Mutations in an antibody Fv modelled against a TrfB repressor protein

The target is the TrfB transcriptional repressor protein domain-containing protein of Ideonella sakaiensis, or possibly one domain of it.

Target sequence: MTPEQFEALASLARLQATAESVRMVMVDGLSQVEAGERTGKSKQAVYRDVRKARQVLALARQACGLPPDSAA

Starting Fv, numbered sequentially along each chain: VH: EVQLVESGGGVVQPGRSLRLSCAASEFTFSKYDMHWVRQAPGKGLEWVALISDKANHKYYADSVKGRFTISRDNSKNTLYLQMNSLRAEDTAVYYCARNYEEEDRYSGGMDVWGQGTTVTVSS VL: EIVMTQSPAFMSATPGDKVNISCKASQDIMDEVNWYQQKPGEAAIFIIQEAKKRLPGISPRFSGSGYGTDFTLTINNIESEDAAYYFCLQAYEDILTFGGGTKVEIK

Predicted complex (target, then binder):
Amino acid sequence: MTPEQFEALASLARLQATAESVRMVMVDGLSQVEAGERTGKSKQAVYRDVRKARQVLALARQACGLPPDSAA
Amino acid sequence: EVQLVESGGGVVQPGRSLRLSCAASEFTFSKYDMHWVRQAPGKGLEWVALISDKANHKYYADSVKGRFTISRDNSKNTLYLQMNSLRAEDTAVYYCARNYEEEDRYSGGMDVWGQGTTVTVSS
Amino acid sequence: EIVMTQSPAFMSATPGDKVNISCKASQDIMDEVNWYQQKPGEAAIFIIQEAKKRLPGISPRFSGSGYGTDFTLTINNIESEDAAYYFCLQAYEDILTFGGGTKVEIK
């Protein structure tokens, strides 16, 4: 996703301390392991944080009449 | 095939210490987070502790925090649990378990379990 | 900290039955629930990940459902080999907690 899309998602999901690692995965394309290494977080914590953000995104898309997990 | 073998269990008095070991074989031990889980006689499963693959993150159940220490030696493919200030309620079979890490899925699942080692804390 | 409450604690079933086991979380955990089967004297087997995802090699008779706080493990067409303890596990936090377990007997 684009950085602008991510900032909107981060606001909706109320990502504060977790935003950095989630951005590394969702915007920069880093692996969850690598994002964890760069931010001092376990790979489980990054995985969980990214999943929380993706679920907020799916709900937001649904609220707009879009598929929850569209690649289109 | 992938194996985990626990050892170091025994009968000890309350207040004493015991160290459990878990020998891993036939997988790349250093790439996996590892757990300890215990089961008291006739009771359910209780998660005890997690250590990350590089040992830089450790987490404990409230029931053992401050008394137990999880550690690993990746050069020896071995997981450890140091148990101090043992209590009667620590009596259980102790299992080591490998975290389930399918590509991009790092949930707290445990796909490979050892056979367990028995710890009995009684006077 | 997160409490997982399973019900029933015990049940008896007849071969061919559909069995439902409930697990309720003390807070919203999204879908971060795993299910385990444990036969007497054995280590547990991982059967369902993230509420609904069956692990490789697990019979399609097992299915999971739920989101938020209420979760169900369903065993369709139960067989005698399904007699076991079943446990849910929350994986929402770094500290994991099991439910109290459900013993399933086959009559």

None of the structures or effects described here has been measured; all are computational predictions.

The first design carries heavy-chain E101D and R105S, and its predicted affinity is decreased relative to the parent, here the starting Fv. In the parent's CDR-H3, E101 forms a salt bridge with target K43 and R105 lies against target Y47. Both side chains become shorter, and the variant cannot be placed reliably on the target. Neither mutation can be blamed individually, and both are discarded.

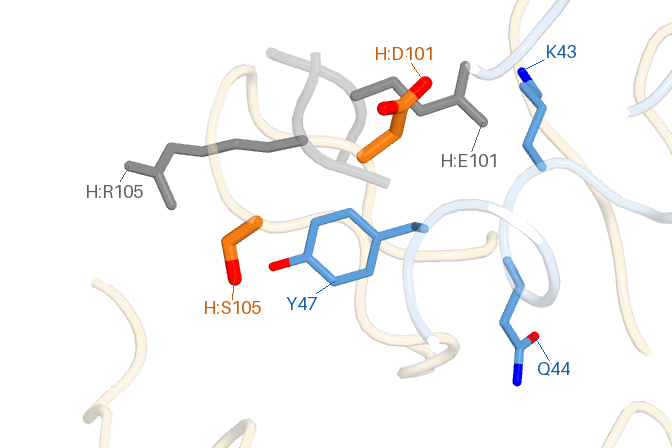
Heavy-chain E101D and R105S near target K43, Q44 and Y47, with old side chains in gray, new ones in orange and target residues in blue. In every panel, a dashed line is a polar contact in that particular model; the description keeps to bonds found in a majority of the models.

Once light-chain A91V is made, the binder is expected to grip the target more loosely than the parent does. This CDR-L3 alanine only grazes target R48, yet with valine the binding mode becomes uncertain. A branched side chain may need more room than the site offers, so alanine stays.

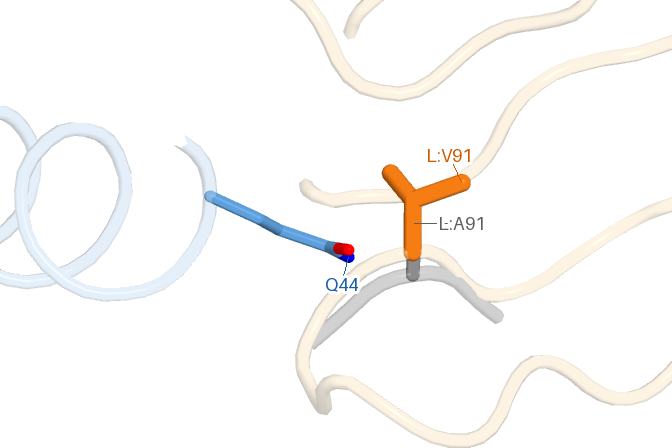
Light-chain A91V beside target Q44.

The heavy-chain D33Y substitution enhances predicted affinity for the target. In CDR-H1, the aspartate forms a salt bridge with target K43 and a hydrogen bond with target Q44, whereas the tyrosine rests across target S42, K43 and Q44. Heavy-chain N99 gains a hydrogen bond to that glutamine, while heavy-chain D53 loses its salt bridge to the lysine, and hydrogen bonds from heavy-chain H57 and D104 disappear. Covering this stretch with a ring appears to be worth more than the polar contacts given up. This design becomes the parent.

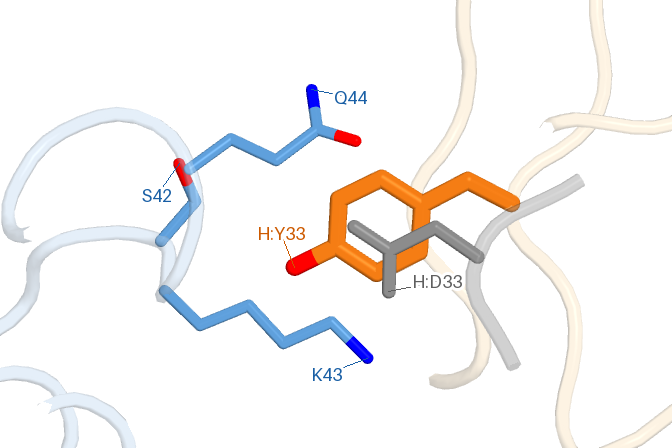
Heavy-chain D33Y with target S42, K43 and Q44.

For heavy-chain H57I, the takeaway is that predicted binding holds steady. The CDR-H2 histidine lies against target K41 and S42, and isoleucine extends this contact to G40 of the same target loop. Heavy-chain Y33, N56 and Y59 gain hydrogen bonds, but Y33 slips off target Q44. The changes seem to balance, and the parent is retained.

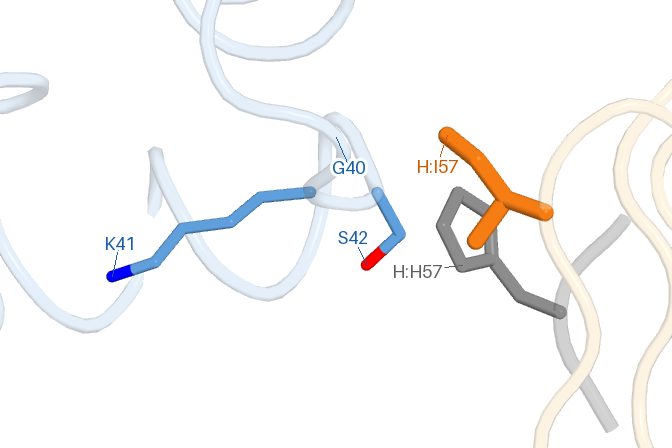
Heavy-chain H57I with target G40, K41 and S42.

Judged against the parent, light-chain A91K confers greatly diminished binding in the model. The alanine's backbone now hydrogen-bonds to target R48, but the lysine loses that bond and merely brushes target Y47 and R48. New contacts from light-chain D31 and E50 do not compensate. As with valine, size may be the difficulty, probably compounded by a positive charge near the arginine.

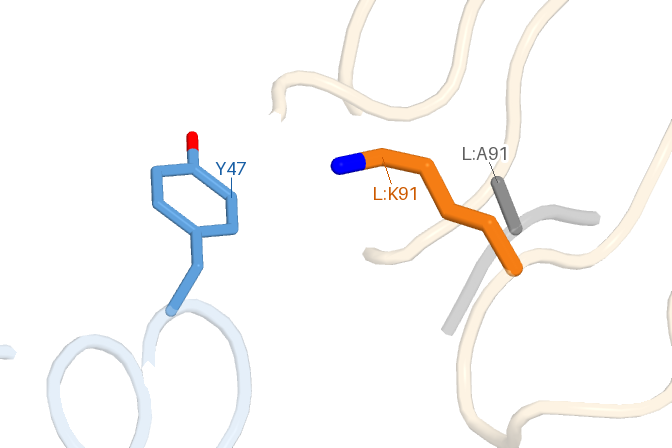
Light-chain A91K beside target Y47.

With heavy-chain Y33K and H57V on the binder, predicted affinity is sharply decreased relative to the parent. The mutations remove the rings that cover target K41 through Q44, and no dependable complex emerges. Lysine next to target K43 is a plausible cause, especially as position 57 tolerates isoleucine, but neither mutation is tested alone.

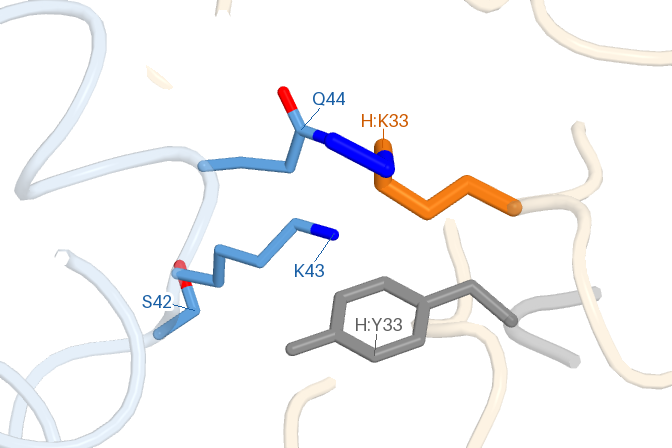
Heavy-chain Y33K with target S42, K43 and Q44.

Once light-chain D94N is made, the modelled grip on the target is looser than the parent's. The CDR-L3 salt bridge with target R48 becomes a neutral hydrogen bond, while heavy-chain H57 picks up a contact with target G40. Because the two side chains are nearly the same size, the result suggests that negative charge is useful here. Aspartate is kept.

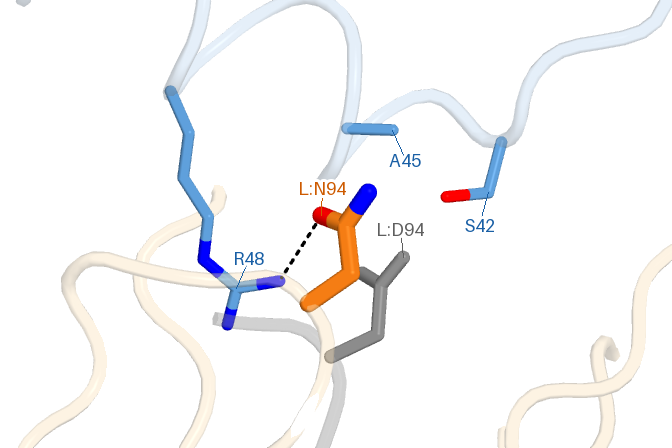
Light-chain D94N with target S42, A45 and R48.

The paired heavy-chain L50G and N99G substitutions reduce predicted affinity. L50 in CDR-H2 just reaches target Q44, and N99 in CDR-H3 hydrogen-bonds to it; neither glycine keeps a lasting contact. Heavy-chain D104 and R105 gain hydrogen bonds, but heavy-chain H57 leaves target S42 and heavy-chain Y106 leaves target V33. Removing both side chains may leave the glutamine poorly enclosed and the loops more flexible.

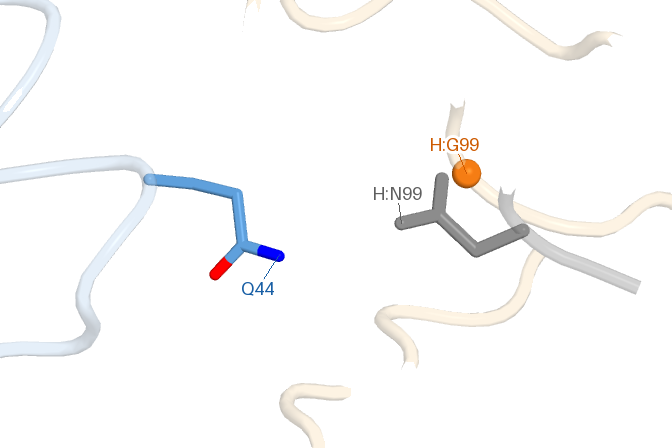
Heavy-chain N99G beside target Q44.

The takeaway for light-chain E50D is that predicted binding deteriorates severely. This CDR-L2 glutamate both hydrogen-bonds to target Y47 and forms a salt bridge with target R51. Aspartate preserves the charge but is one methylene shorter, and the model finds no convincing arrangement of the complex. Reach therefore seems important at this position, and glutamate remains.

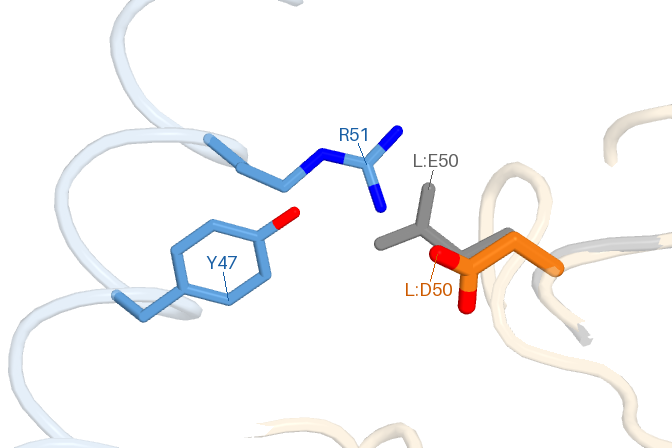
Light-chain E50D laid onto the parent's pose, with target Y47 and R51.

Judged against the parent, heavy-chain L50E with light-chain Y92L confers much weaker predicted binding. The first puts a charge where leucine lightly meets target Q44, and the second removes a CDR-L3 ring that lies against target K52. The variant's position on the target is unresolved. A poorly accommodated charge or the lost aromatic surface could be responsible, and the pair is dropped.

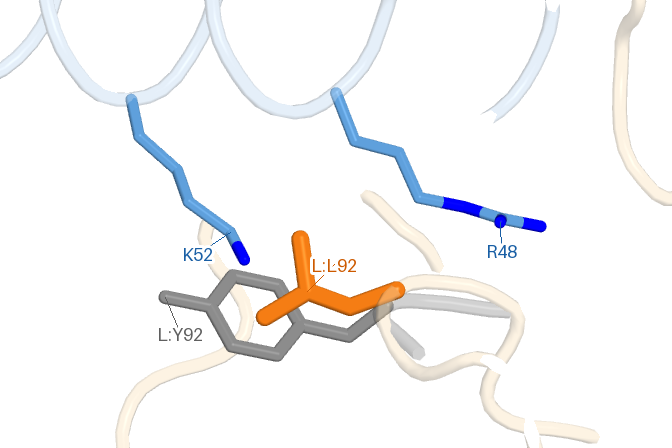
Light-chain Y92L laid onto the parent's pose, with target R48 and K52.

With heavy-chain H57I and G108Y on the binder, predicted affinity is increased relative to the parent. Isoleucine preserves the contact with target K41 and S42, while the CDR-H3 tyrosine settles against target Q44, which glycine scarcely reaches. Heavy-chain Y33 gains a hydrogen bond to the backbone of target K43, and light-chain E50 and Y92 close against target Y47 and R48, respectively. Heavy-chain N99 loses its hydrogen bond and light-chain D94 its salt bridge. Since H57I alone is neutral on the same parent, the gain probably comes from tyrosine filling space beside the glutamine. Both mutations pass into the new parent.

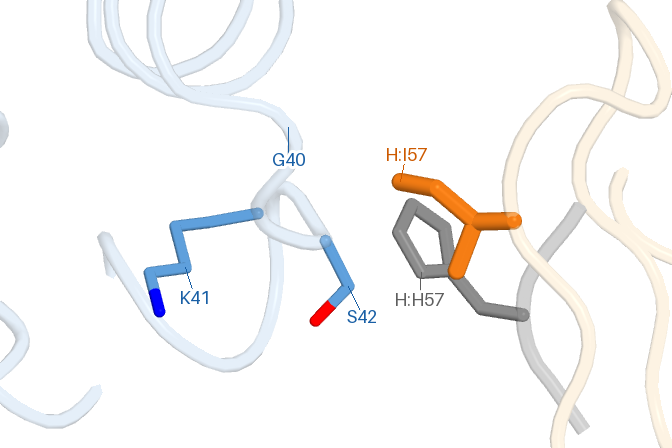
Heavy-chain H57I with target G40, K41 and S42.

Once heavy-chain S107A and Y108W are made, the binder is predicted to hold the target more loosely than the parent does. Alanine, like serine, only skims target Q44 and Y47, and tryptophan keeps the contact with Q44 while adding target S42. These contacts do not explain the decline, which cannot be assigned to either mutation.

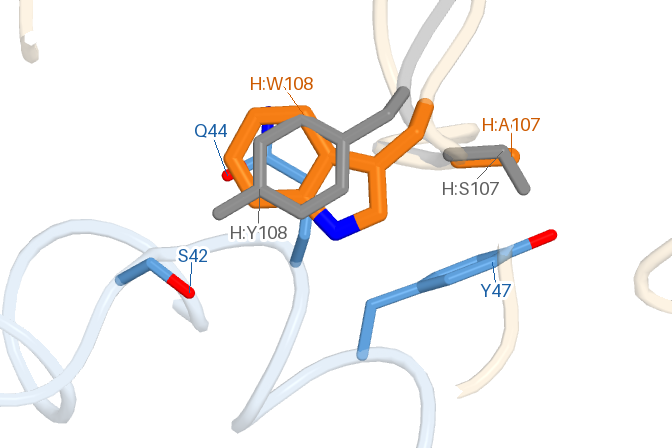
Heavy-chain Y108W and S107A with target S42, Q44 and Y47.

The light-chain E32F substitution enhances modelled affinity for the target. In CDR-L1, a salt bridge with target R51 gives way to a ring that contacts target Y47, R48 and R51. Aromatic rings sit well against tyrosine and arginine, and light-chain D31 and E50 still pair with R51, which may make the charge dispensable. Heavy-chain S107 closes on target Y47 and heavy-chain Y108 hydrogen-bonds to target S42. The gain comes although heavy-chain Y33 leaves target Q44 and heavy-chain D53 approaches the like-charged target E37. This design is the next parent.

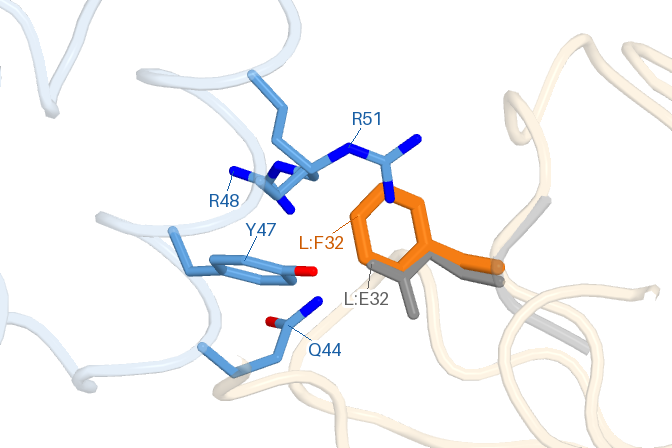
Light-chain E32F with target Q44, Y47, R48 and R51.

For heavy-chain I57Y, the upshot is that predicted binding deteriorates. Tyrosine keeps the contacts with target K41 and S42 and adds hydrogen bonds to the backbone of target G40 and K41. However, heavy-chain Y33 trades its bond to the target K43 backbone for contacts with target Q44, and heavy-chain S107 loses target Y47. The larger ring may displace its neighbours, though the contacts give no clear explanation. Isoleucine stays.

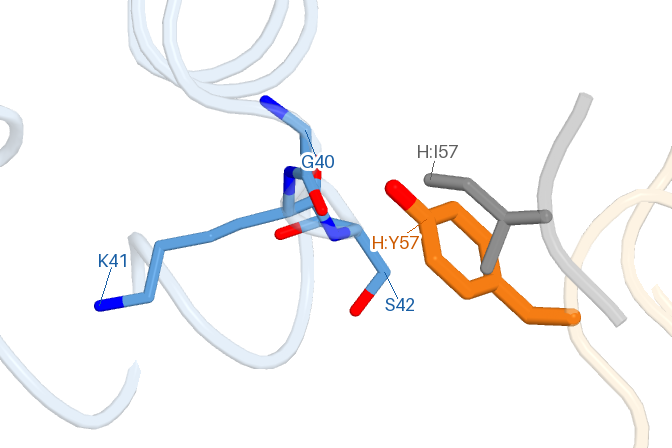
Heavy-chain I57Y with target G40, K41 and S42.

Judged against the parent, heavy-chain D104N with light-chain D94G confers diminished predicted binding. Heavy-chain position 104 only grazes target Y47 with either residue, while light-chain glycine loses the hydrogen bond that D94 now makes to target S42. Light-chain A91 also loses a backbone bond to target Q44, and the heavy-chain contacts shuffle. The result agrees with D94N in suggesting that this basic surface favors acids, but the mutations are not separated.

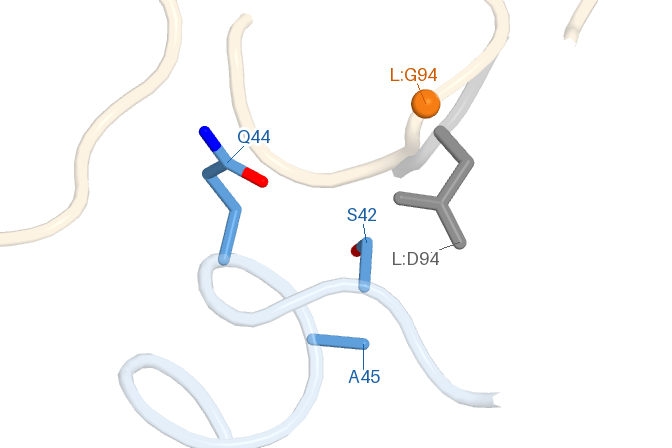
Light-chain D94G with target S42, Q44 and A45.

With heavy-chain E101G on the binder, predicted affinity roughly matches that of the parent. The salt bridge with target K43 vanishes, as do hydrogen bonds from heavy-chain Y108 and light-chain A91 and Y92, while heavy-chain Y33 regains target Q44. The salt bridge apparently adds little in this parent, perhaps because water competes for the charges. The mutation is not adopted.

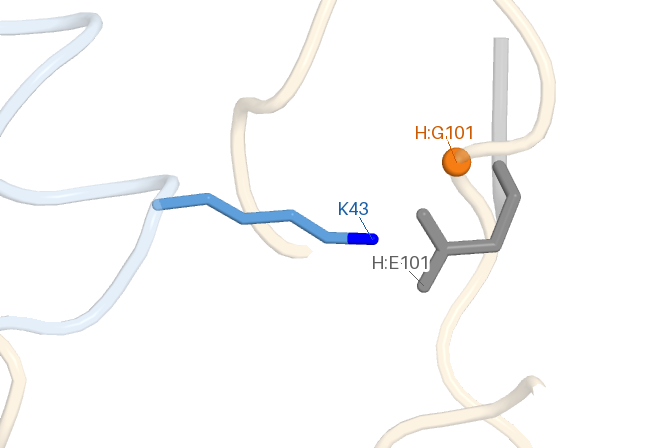
Heavy-chain E101G beside target K43.

Once light-chain E93D is made, the binder is expected to grip the target about as tightly as the parent does. Either acid in this CDR-L3 position makes only glancing contact with target Q44 and R48, and nothing else shifts. Side-chain length seems unimportant at such a peripheral site, and the parent is unchanged.

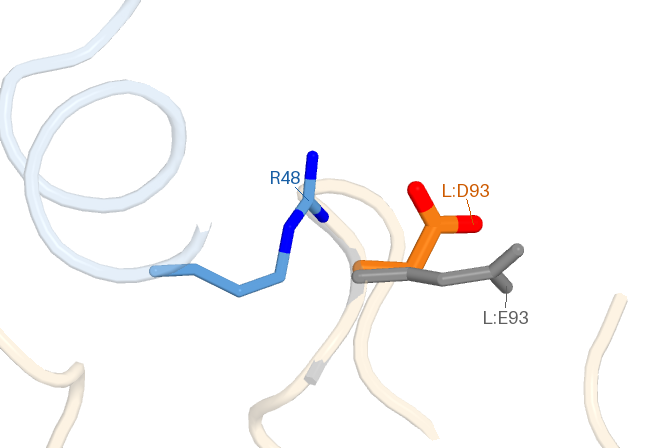
Light-chain E93D beside target R48.

The heavy-chain E101Q substitution is neutral with respect to predicted affinity. A hydrogen bond replaces the salt bridge with target K43, and the surrounding contacts change as they do with glycine. The charge again appears dispensable, which suggests that the lost salt bridge alone may not account for the earlier E101D and R105S result, although that parent differs. Glutamate is retained.

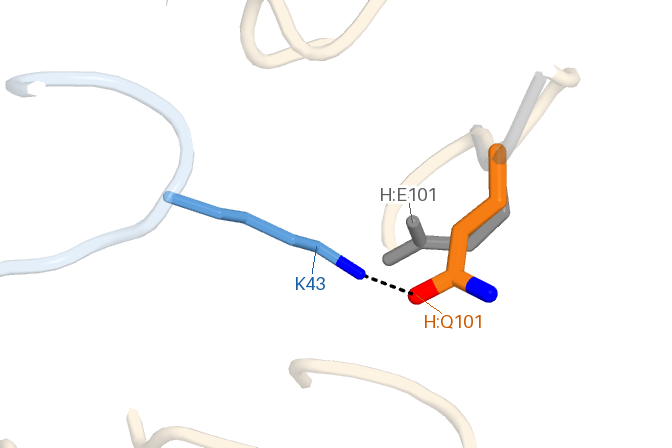
Heavy-chain E101Q beside target K43.

The best design overall carries heavy-chain D33Y, H57I and G108Y with light-chain E32F. It is predicted to bind far better than the starting Fv, and its interface is modelled with confidence.

Final sequence: VH: EVQLVESGGGVVQPGRSLRLSCAASEFTFSKYYMHWVRQAPGKGLEWVALISDKANIKYYADSVKGRFTISRDNSKNTLYLQMNSLRAEDTAVYYCARNYEEEDRYSYGMDVWGQGTTVTVSS VL: EIVMTQSPAFMSATPGDKVNISCKASQDIMDFVNWYQQKPGEAAIFIIQEAKKRLPGISPRFSGSGYGTDFTLTINNIESEDAAYYFCLQAYEDILTFGGGTKVEIK

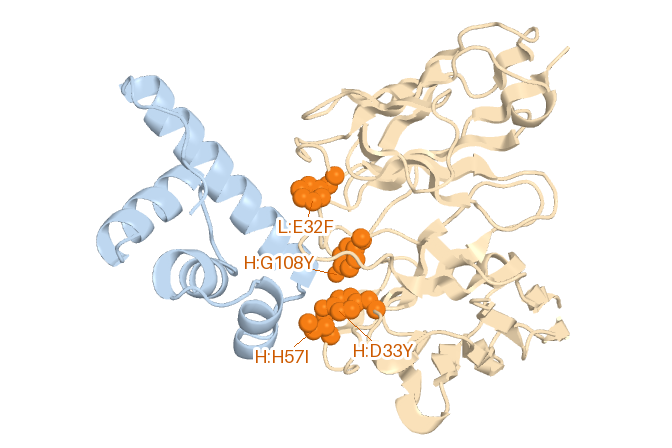
The final complex, with the target in pale blue, the binder in pale orange and side chains that differ from the start as orange spheres.

The predictions favor a binder that covers target K41 through Q44 and the helical face bearing target Y47, R48, R51 and K52 with aromatic side chains, supported by well-placed acids. On the heavy chain, this means tyrosine at 33 against target K43, tyrosine at 108 against target Q44, and isoleucine or histidine at 57 along the target loop. Heavy-chain Y106 and K54, which are never varied, add contact with target Q32, V33, K43 and Y47 and a salt bridge to target E37, respectively. On the light chain, the model favors phenylalanine at 32, a full-length glutamate at 50, a small residue at 91 and aspartate at 94, with D31 pairing with target R51 and Y92 engaging target R48 and K52.

Heavy-chain 101 tolerates glycine or glutamine, and light-chain 93 accepts either acid. The changes to avoid, on these predictions, are enlarging light-chain 91, shortening light-chain 50, neutralizing light-chain 94 and placing tyrosine at heavy-chain 57. Lysine near the target's basic residues and glycine at both heavy-chain 50 and 99 also look unfavorable. A salt bridge need not be preserved for its own sake, since rings that cover more of the target outperform the acids at heavy-chain 33 and light-chain 32 in the model.